Substitutions in an antibody Fv modelled against a bacterial hexapeptide transferase

The target was a bacterial transferase hexapeptide (six repeat-containing protein), with the sequence: MKKSVLTGPDNYFSLYDHCYTDTDKPIIIQGAYKLNNNGHDEMIIGEGSWIGTHCAIIGDVHIGKHCVVAANSVVTKDIPDYCVVAGAPAKIIKKYDFETKEWIRNK

The starting Fv, numbered sequentially along each chain, was: VH: QVQLVQSGAEVKKPGASVKVSCKASGYTSTDYNIHWVRQAPGQRLEWMGWILIKSGIARYSQKFQDRVTITRDTSTTTAYMELSSLRSEDTAVYYCALPPASSSITALAIWGQGTMVTVSS VL: DIVMTQSPDSLAVSLGERATINCKSSQSLDYGGILSDFLAWYQQKPGQPPNLLIYWASTRASGVPDRFSGSGSGTDFTLTISSLQAEDVAVYYCHQNGGWPWTFGGGTKVEIK

Predicted structure:
Amino acid sequence: MKKSVLTGPDNYFSLYDHCYTDTDKPIIIQGAYKLNNNGHDEMIIGEGSWIGTHCAIIGDVHIGKHCVVAANSVVTKDIPDYCVVAGAPAKIIKKYDFETKEWIRNK
Amino acid sequence: QVQLVQSGAEVKKPGASVKVSCKASGYTSTDYNIHWVRQAPGQRLEWMGWILIKSGIARYSQKFQDRVTITRDTSTTTAYMELSSLRSEDTAVYYCALPPASSSITALAIWGQGTMVTVSS
Amino acid sequence: DIVMTQSPDSLAVSLGERATINCKSSQSLDYGGILSDFLAWYQQKPGQPPNLLIYWASTRASGVPDRFSGSGSGTDFTLTISSLQAEDVAVYYCHQNGGWPWTFGGGTKVEIK
Repeated sequence: MKKSVLTGPDNYFSLYDHCYTDTDKPIIIQGAYKLNNNGHDEMIIGEGSWIGTHCAIIGDVHIGKHCVVAANSVVTKDIPDYCVVAGAPAKIIKKYDFETKEWIRNK
Repeated sequence: QVQLVQSGAEVKKPGASVKVSCKASGYTSTDYNIHWVRQAPGQRLEWMGWILIKSGIARYSQKFQDRVTITRDTSTTTAYMELSSLRSEDTAVYYCALPPASSSITALAIWGQGTMVTVSS
Repeated sequence: DIVMTQSPDSLAVSLGERATINCKSSQSLDYGGILSDFLAWYQQKPGQPPNLLIYWASTRASGVPDRFSGSGSGTDFTLTISSLQAEDVAVYYCHQNGGWPWTFGGGTKVEIK
């Protein structure tokens, strides 16, 4: 079982508690991922994703590529590619629109 | 309609603890969070922390980490905030609040009526 | 902590006139245009809890009159009351909820001149 953490290019921020983001390397997080039982064997954070400070990514969560997790968020469910999420529980607040090249509010 | 009703005012001595309750009604699921925010007289609002009702996971502002405990009871739809080792500076109105139901909005739209906690010798 | 600085501390405005309240964050809330949406404005009247006016910097909450508008991004944000009404006498707070911890401005008291 393995987990990967990837960060967005050109940005730096710190990971506290159960979260960490590195622009160049995946992070594998063990020990907490089974709490949600999302149907995976591991926690994965996709390439280019950016995790804010003091987030909790808990359980067998797959976070897609190029996501943004706002600070102080708790992620317990899978997140599709190119999403901004926030809150506890974290909810999708924006999705990237490839036609307009903009982040569009989700609702 | 979601409503938050808090427990009544408290008068405490320094060194004691206080536990404020916040009962939520009108929610149809347990998949939400409750935040605690206080306001000393004439001062700005101060965020203390939150709890995810479904899991019981709580997070605290660093300022309060050592003295605050936030809990919940899902059977009564009630959240609790306990602040220990009270000081006169803890005299404030304590609010519970949450974002709108079924929404991606994270701003605090729904507020309890507030609980005045007075700490005096 | 992200410090939210409001100006002015108090503001006296004649009925029907425009009131403008500024809020400045000590750090950018605009991670490439993504996170400025975590700026909110609240109105608070004496003895009452705060009332959400604006979220996502510029979106009015349900039931909030059109005279309230929010603008700004990055570090500089503005709440405007286009035509002040008597019921708008209150203290107004900005709030960032995109960083950790969540922090509020010091407030701006709005009064009738």

Every structure and effect on binding described here came from computation rather than experiment.

With heavy-chain T106L and light-chain I34D and L35N installed, the first design was predicted to be an inferior binder to the starting Fv. It enlarged a CDR-H3 side chain and made two hydrophobic CDR-L1 positions polar. Neither Fv could be placed reliably on the target, so contacts could not explain the result.

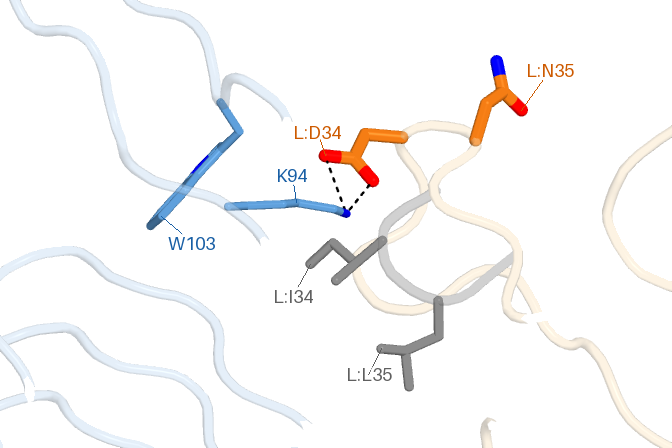
Light-chain I34D and L35N near target Lys94 and Trp103, with the old binder superposed on the new pose (old side chains gray, new orange, target residues blue). These views use one predicted model apiece and draw its polar contacts as dashes; a bond that most other predictions lack is treated as absent in the text.

Heavy-chain L52T and R59F with light-chain G33R decreased the predicted affinity. CDR-H2 lost a leucine and exchanged a charge for a ring, while CDR-L1 gained a charge, but the binding mode remained uncertain.

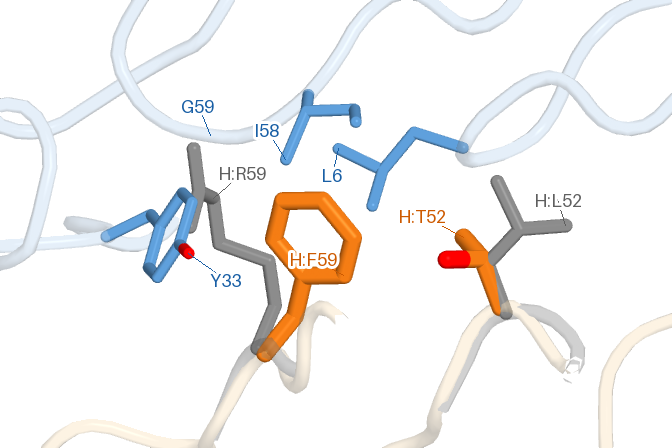
Heavy-chain R59F and L52T, superposed, with target Leu6, Tyr33, Ile58 and Gly59.

With heavy-chain T106K alone, the modelled association seemed to deteriorate. A long, cationic side chain in CDR-H3 yielded no dependable pose to interpret.

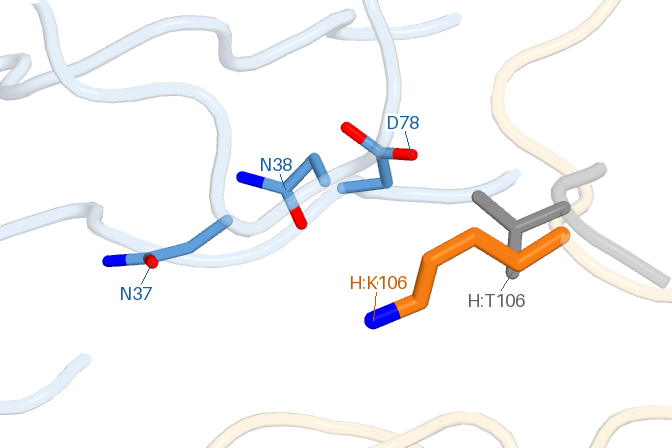
Heavy-chain T106K, superposed, with target Asn37, Asn38 and Asp78.

Upon light-chain Y31G, D37E and G99K, the complex was predicted to form less readily. These removed a ring and lengthened an acid in CDR-L1 and added a charge to CDR-L3, again without a settled orientation.

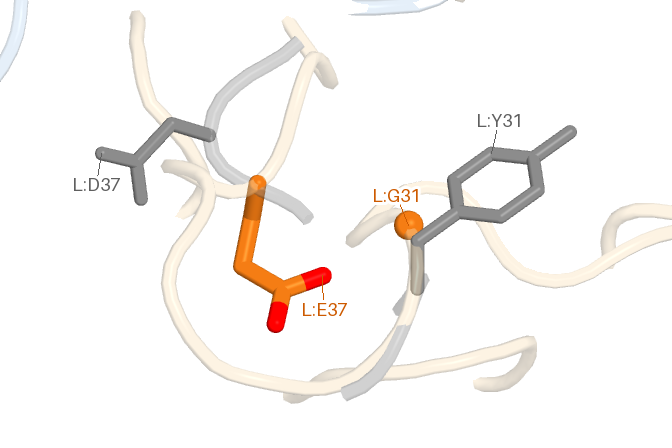
Light-chain Y31G and D37E, superposed, with no target residue close enough to draw.

The light-chain G99Q variant was also expected to bind worse. Replacing glycine may have restricted the CDR-L3 backbone, although the models were too uncertain to show this.

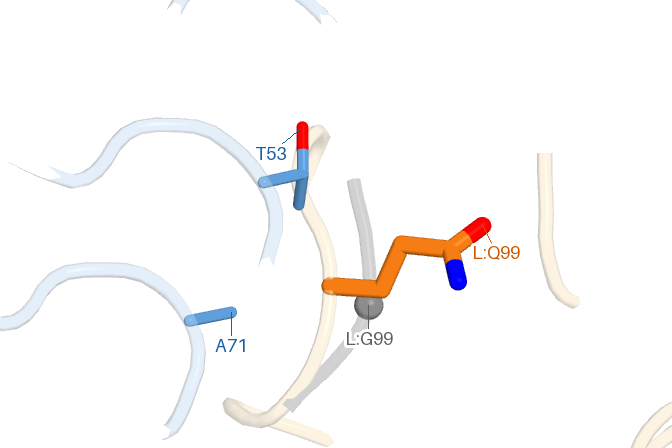
Light-chain G99Q, superposed, with target Thr53 and Ala71.

With light-chain D37G installed, the Fv was predicted to be a poorer binder. Removing this CDR-L1 carboxylate left the pose unresolved, and the starting Fv remained the best design so far.

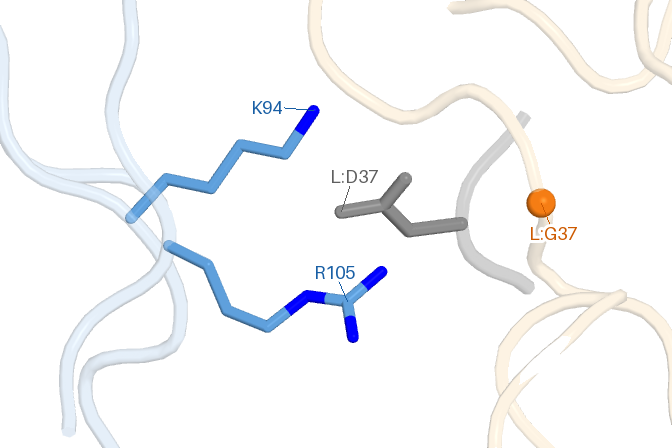
Light-chain D37G with target Lys94 and Arg105.

Heavy-chain N33L together with light-chain N97E greatly increased the predicted affinity, and both were carried forward. A defined pose emerged, in which the CDR-H1 leucine rested against target Val74, Ala88 and Pro89, while the CDR-L3 glutamate only grazed target Ala71 and Asn72. That nonpolar patch plausibly suited leucine better than the polar asparagine, but the two substitutions were not tested separately.

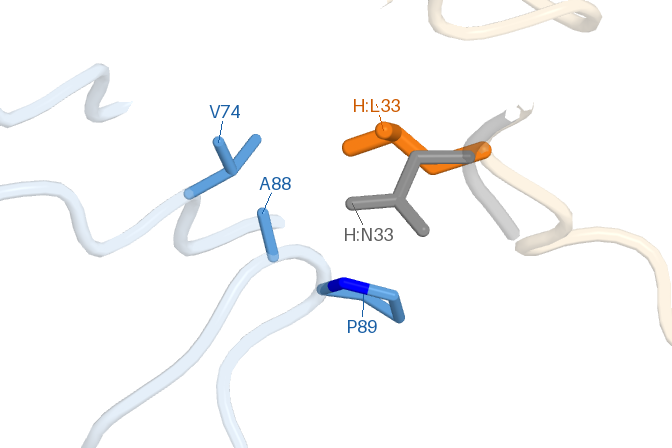
Heavy-chain N33L, superposed, with target Val74, Ala88 and Pro89.

With heavy-chain L52Y, the modelled association seemed to improve, giving a new best design so far. The CDR-H2 tyrosine preserved the leucine's packing against target Ile58 and Thr76 and added a hydrogen bond to target Asn37. Nearby, heavy-chain Lys54 gained packing and a hydrogen bond with that same asparagine, and heavy-chain Ser55 met target Leu35. A ring with a polar tip apparently suited this boundary between nonpolar and polar surface.

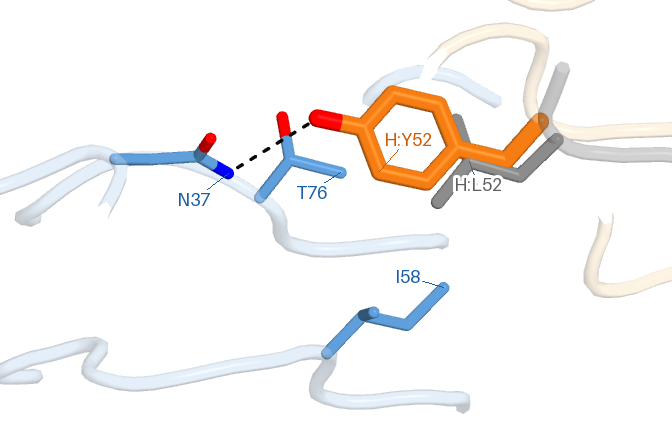
Heavy-chain L52Y with target Asn37, Ile58 and Thr76.

Upon light-chain G32D, the complex was predicted to form about as readily, and the substitution was not retained. Neither glycine nor aspartate engaged the target consistently from this CDR-L1 position.

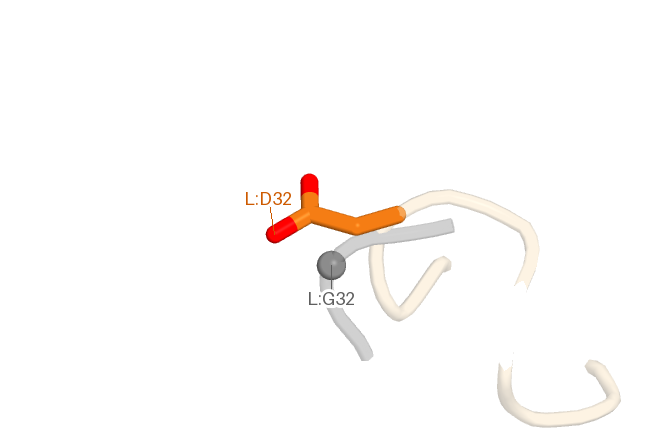
Light-chain G32D, with no target residue within drawing range.

The variant combining heavy-chain S104D and L108F with light-chain S36D was expected to bind better, and it became the best design so far. In CDR-L1, Ser36 had only brushed target Lys94 and Arg105, whereas Asp36 formed a salt bridge with the arginine, which lost its hydrogen bond to light-chain Thr59. In CDR-H3, Asp104 gave up the serine's hydrogen bond to the backbone of target Asn106 and lay in light contact with that residue and target Lys91. Heavy-chain position 108 had no persistent contact before or after.

Elsewhere, heavy-chain Lys54 gained a hydrogen bond to the backbone of target Leu35, and light-chain Tyr31 packed against target Ala71 and bonded to its backbone. Placing acids beside a basic stretch of the target was a plausible source of the gain, though no single substitution could be credited.

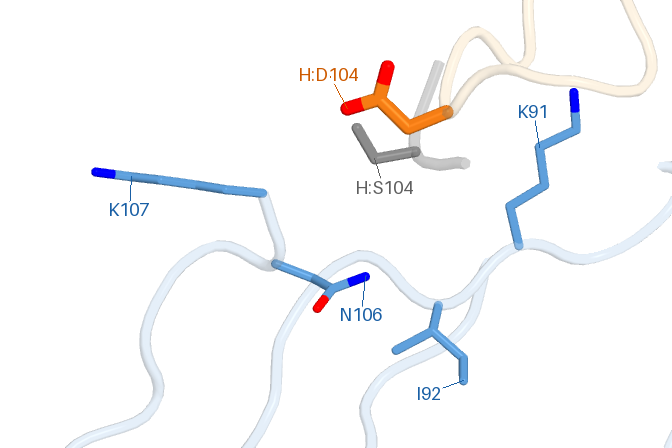
Heavy-chain S104D with target Lys91, Ile92, Asn106 and Lys107.

With light-chain G32D and D37M installed, the Fv was predicted to be an equivalent binder, and neither was kept. Light-chain Asp32 again found no partner, and Met37 merely skimmed target Arg105, where the aspartate had made no lasting contact. The new heavy-chain Lys54 backbone bond and the packing of light-chain Tyr31 against target Ala71 disappeared without evident cost.

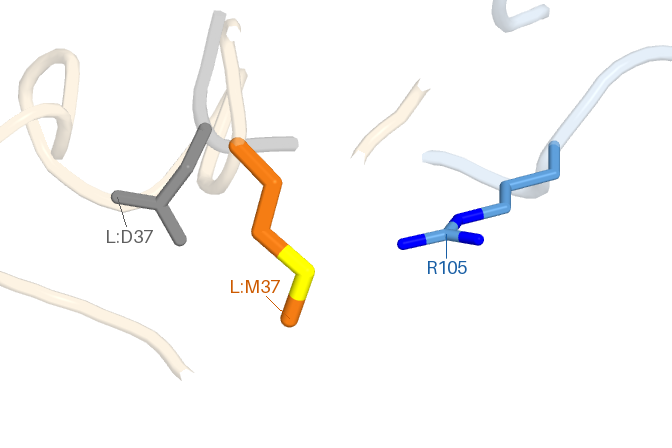
Light-chain D37M with target Arg105.

Heavy-chain L33Y sharply decreased the predicted affinity and was discarded. Like leucine, the tyrosine covered target Val74, Ala88 and Pro89, and it added a hydrogen bond to target Thr76. However, heavy-chain Asp31 lost its own bond to that threonine, heavy-chain Tyr52 left target Ile58, and heavy-chain Lys54 released the backbone of target Leu35. The ring was probably too bulky here, gaining one bond at its neighbours' expense.

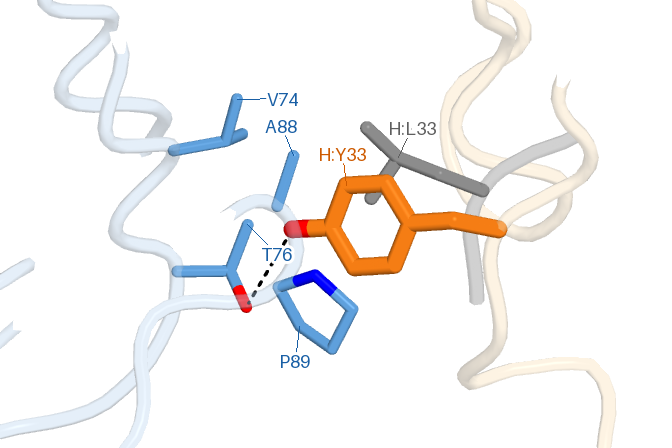
Heavy-chain L33Y with target Val74, Thr76, Ala88 and Pro89.

With heavy-chain D31I and light-chain G99A, the modelled association seemed to weaken, and both were dropped. In CDR-H1, Asp31 had formed a hydrogen bond with target Thr76 and a salt bridge with target Lys77, neither of which isoleucine could replace. Light-chain Ala99 kept the glycine's main-chain bond to target Asn72, while light-chain Tyr31 lost its packing against target Trp50 and its bond to target Ala71. The missing carboxylate was a likely cause, although the alanine may have contributed.

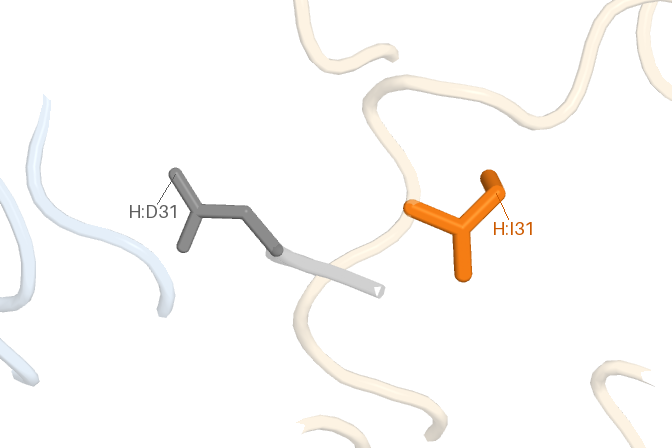
Heavy-chain D31I, superposed, with no target residue close enough to draw.

Upon light-chain G32D, F38I and W102L, the complex was predicted to form about as readily as the best design so far, which was therefore kept. Light-chain Asp32 remained unengaged, and Ile38 only just reached target Ala70 and Ala86, against which the phenylalanine had packed. In CDR-L3, Leu102 retained the tryptophan's contact with target Asn72 but not Ala88. Heavy-chain Lys54 again lost its backbone bond. Smaller hydrophobic residues thus appeared adequate in this combination.

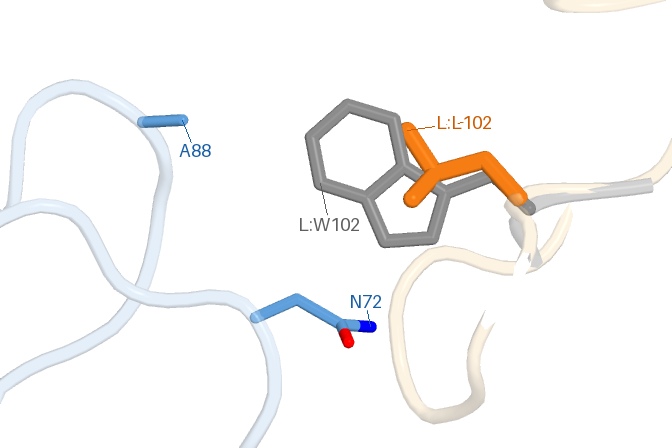
Light-chain W102L with target Asn72 and Ala88.

The variant with light-chain G32D, D37M and F38I was likewise expected to bind about the same and was not adopted. Here light-chain Asp32 lay against target Trp50, Met37 had no stable partner, and Ile38 kept only a faint contact with target Ala86. Heavy-chain Ile57 and Arg59 reached target Phe13, and heavy-chain Thr106 met target Lys91. These gains may have offset the weaker packing at light-chain positions 31 and 38 and the loss of the heavy-chain Lys54 backbone bond.

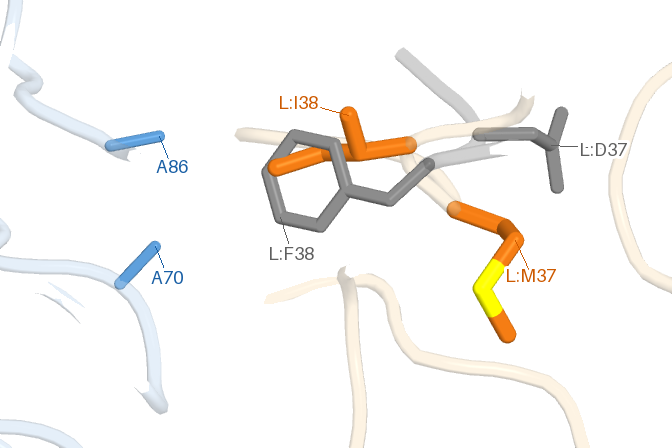
Light-chain F38I and D37M with target Ala70 and Ala86.

With light-chain G32D installed alone, this time on the current best design, the Fv was again predicted to be a comparable binder and was set aside. The aspartate held no consistent contact, but other contacts shifted. Light-chain Asp36 gained a salt bridge with target Lys94, light-chain Phe38 reached target Ile93, and heavy-chain Arg59 bonded to the backbone of target Asp10, while light-chain Tyr31 withdrew from target Ala70 and Ala71.

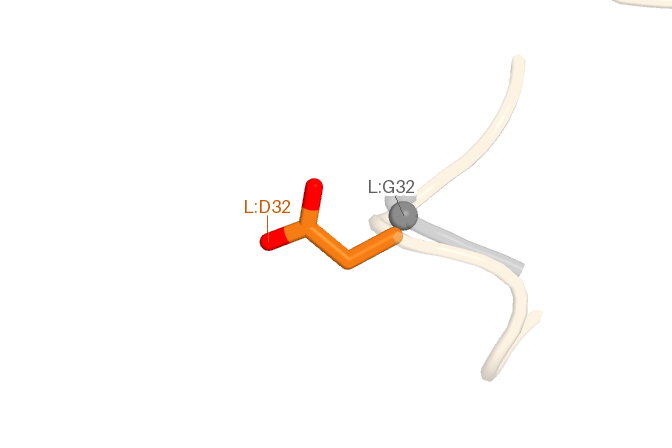
Light-chain G32D, superposed, with no target residue near enough to draw.

Heavy-chain I57F with light-chain Y31S left the predicted affinity essentially unchanged, and the pair was not kept. The CDR-H2 phenylalanine packed against target Tyr12 and Cys19, whereas isoleucine had met target Ile58. The CDR-L1 serine forfeited all of the tyrosine's contacts with target Trp50, Ala70 and Ala71. Light-chain Leu35 left target Val84 and Ile93, light-chain Phe38 reached the latter, and heavy-chain Lys54 lost its backbone bond. Either the changes compensated for one another or these contacts contributed little.

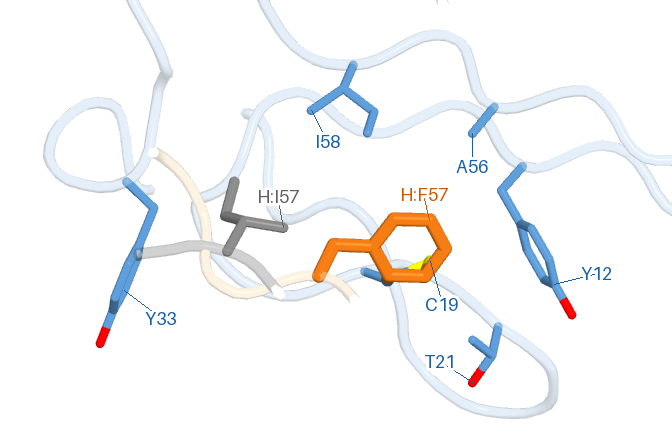
Heavy-chain I57F with target Tyr12, Cys19, Thr21, Tyr33, Ala56 and Ile58.

The best design overall carried heavy-chain N33L, L52Y, S104D and L108F and light-chain S36D and N97E. It had a confidently modelled interface and was predicted to bind far better than the starting Fv.

Its sequence was: VH: QVQLVQSGAEVKKPGASVKVSCKASGYTSTDYLIHWVRQAPGQRLEWMGWIYIKSGIARYSQKFQDRVTITRDTSTTTAYMELSSLRSEDTAVYYCALPPASSDITAFAIWGQGTMVTVSS VL: DIVMTQSPDSLAVSLGERATINCKSSQSLDYGGILDDFLAWYQQKPGQPPNLLIYWASTRASGVPDRFSGSGSGTDFTLTISSLQAEDVAVYYCHQEGGWPWTFGGGTKVEIK

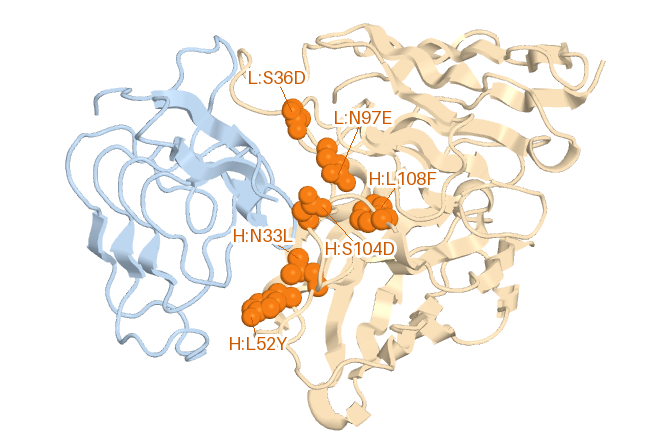
The final complex, with the target pale blue, the binder pale orange and the substituted side chains as orange spheres.

Taken together, the predictions favoured a medium-sized aliphatic residue at heavy-chain position 33, against target Val74, Ala88 and Pro89, and a tyrosine at heavy-chain position 52, spanning target Ile58, Thr76 and Asn37. Less directly, they favoured acids at heavy-chain position 31 and light-chain position 36, facing target Lys77 and Arg105. Around these, heavy-chain Trp50 covered target Ala56, Ile58 and Val74, while main-chain hydrogen bonds from CDR-H3 and CDR-L3 held target Lys91 and Asn72, respectively.

Light-chain positions 31, 32, 37, 38 and 102 and heavy-chain position 57 tolerated change in the combinations tried on the settled pose, without predicted gain. The models argued most clearly against a bulky ring at heavy-chain position 33. More tentatively, they disfavoured removing the heavy-chain Asp31 carboxylate or replacing light-chain Gly99, since every design that did either fared worse.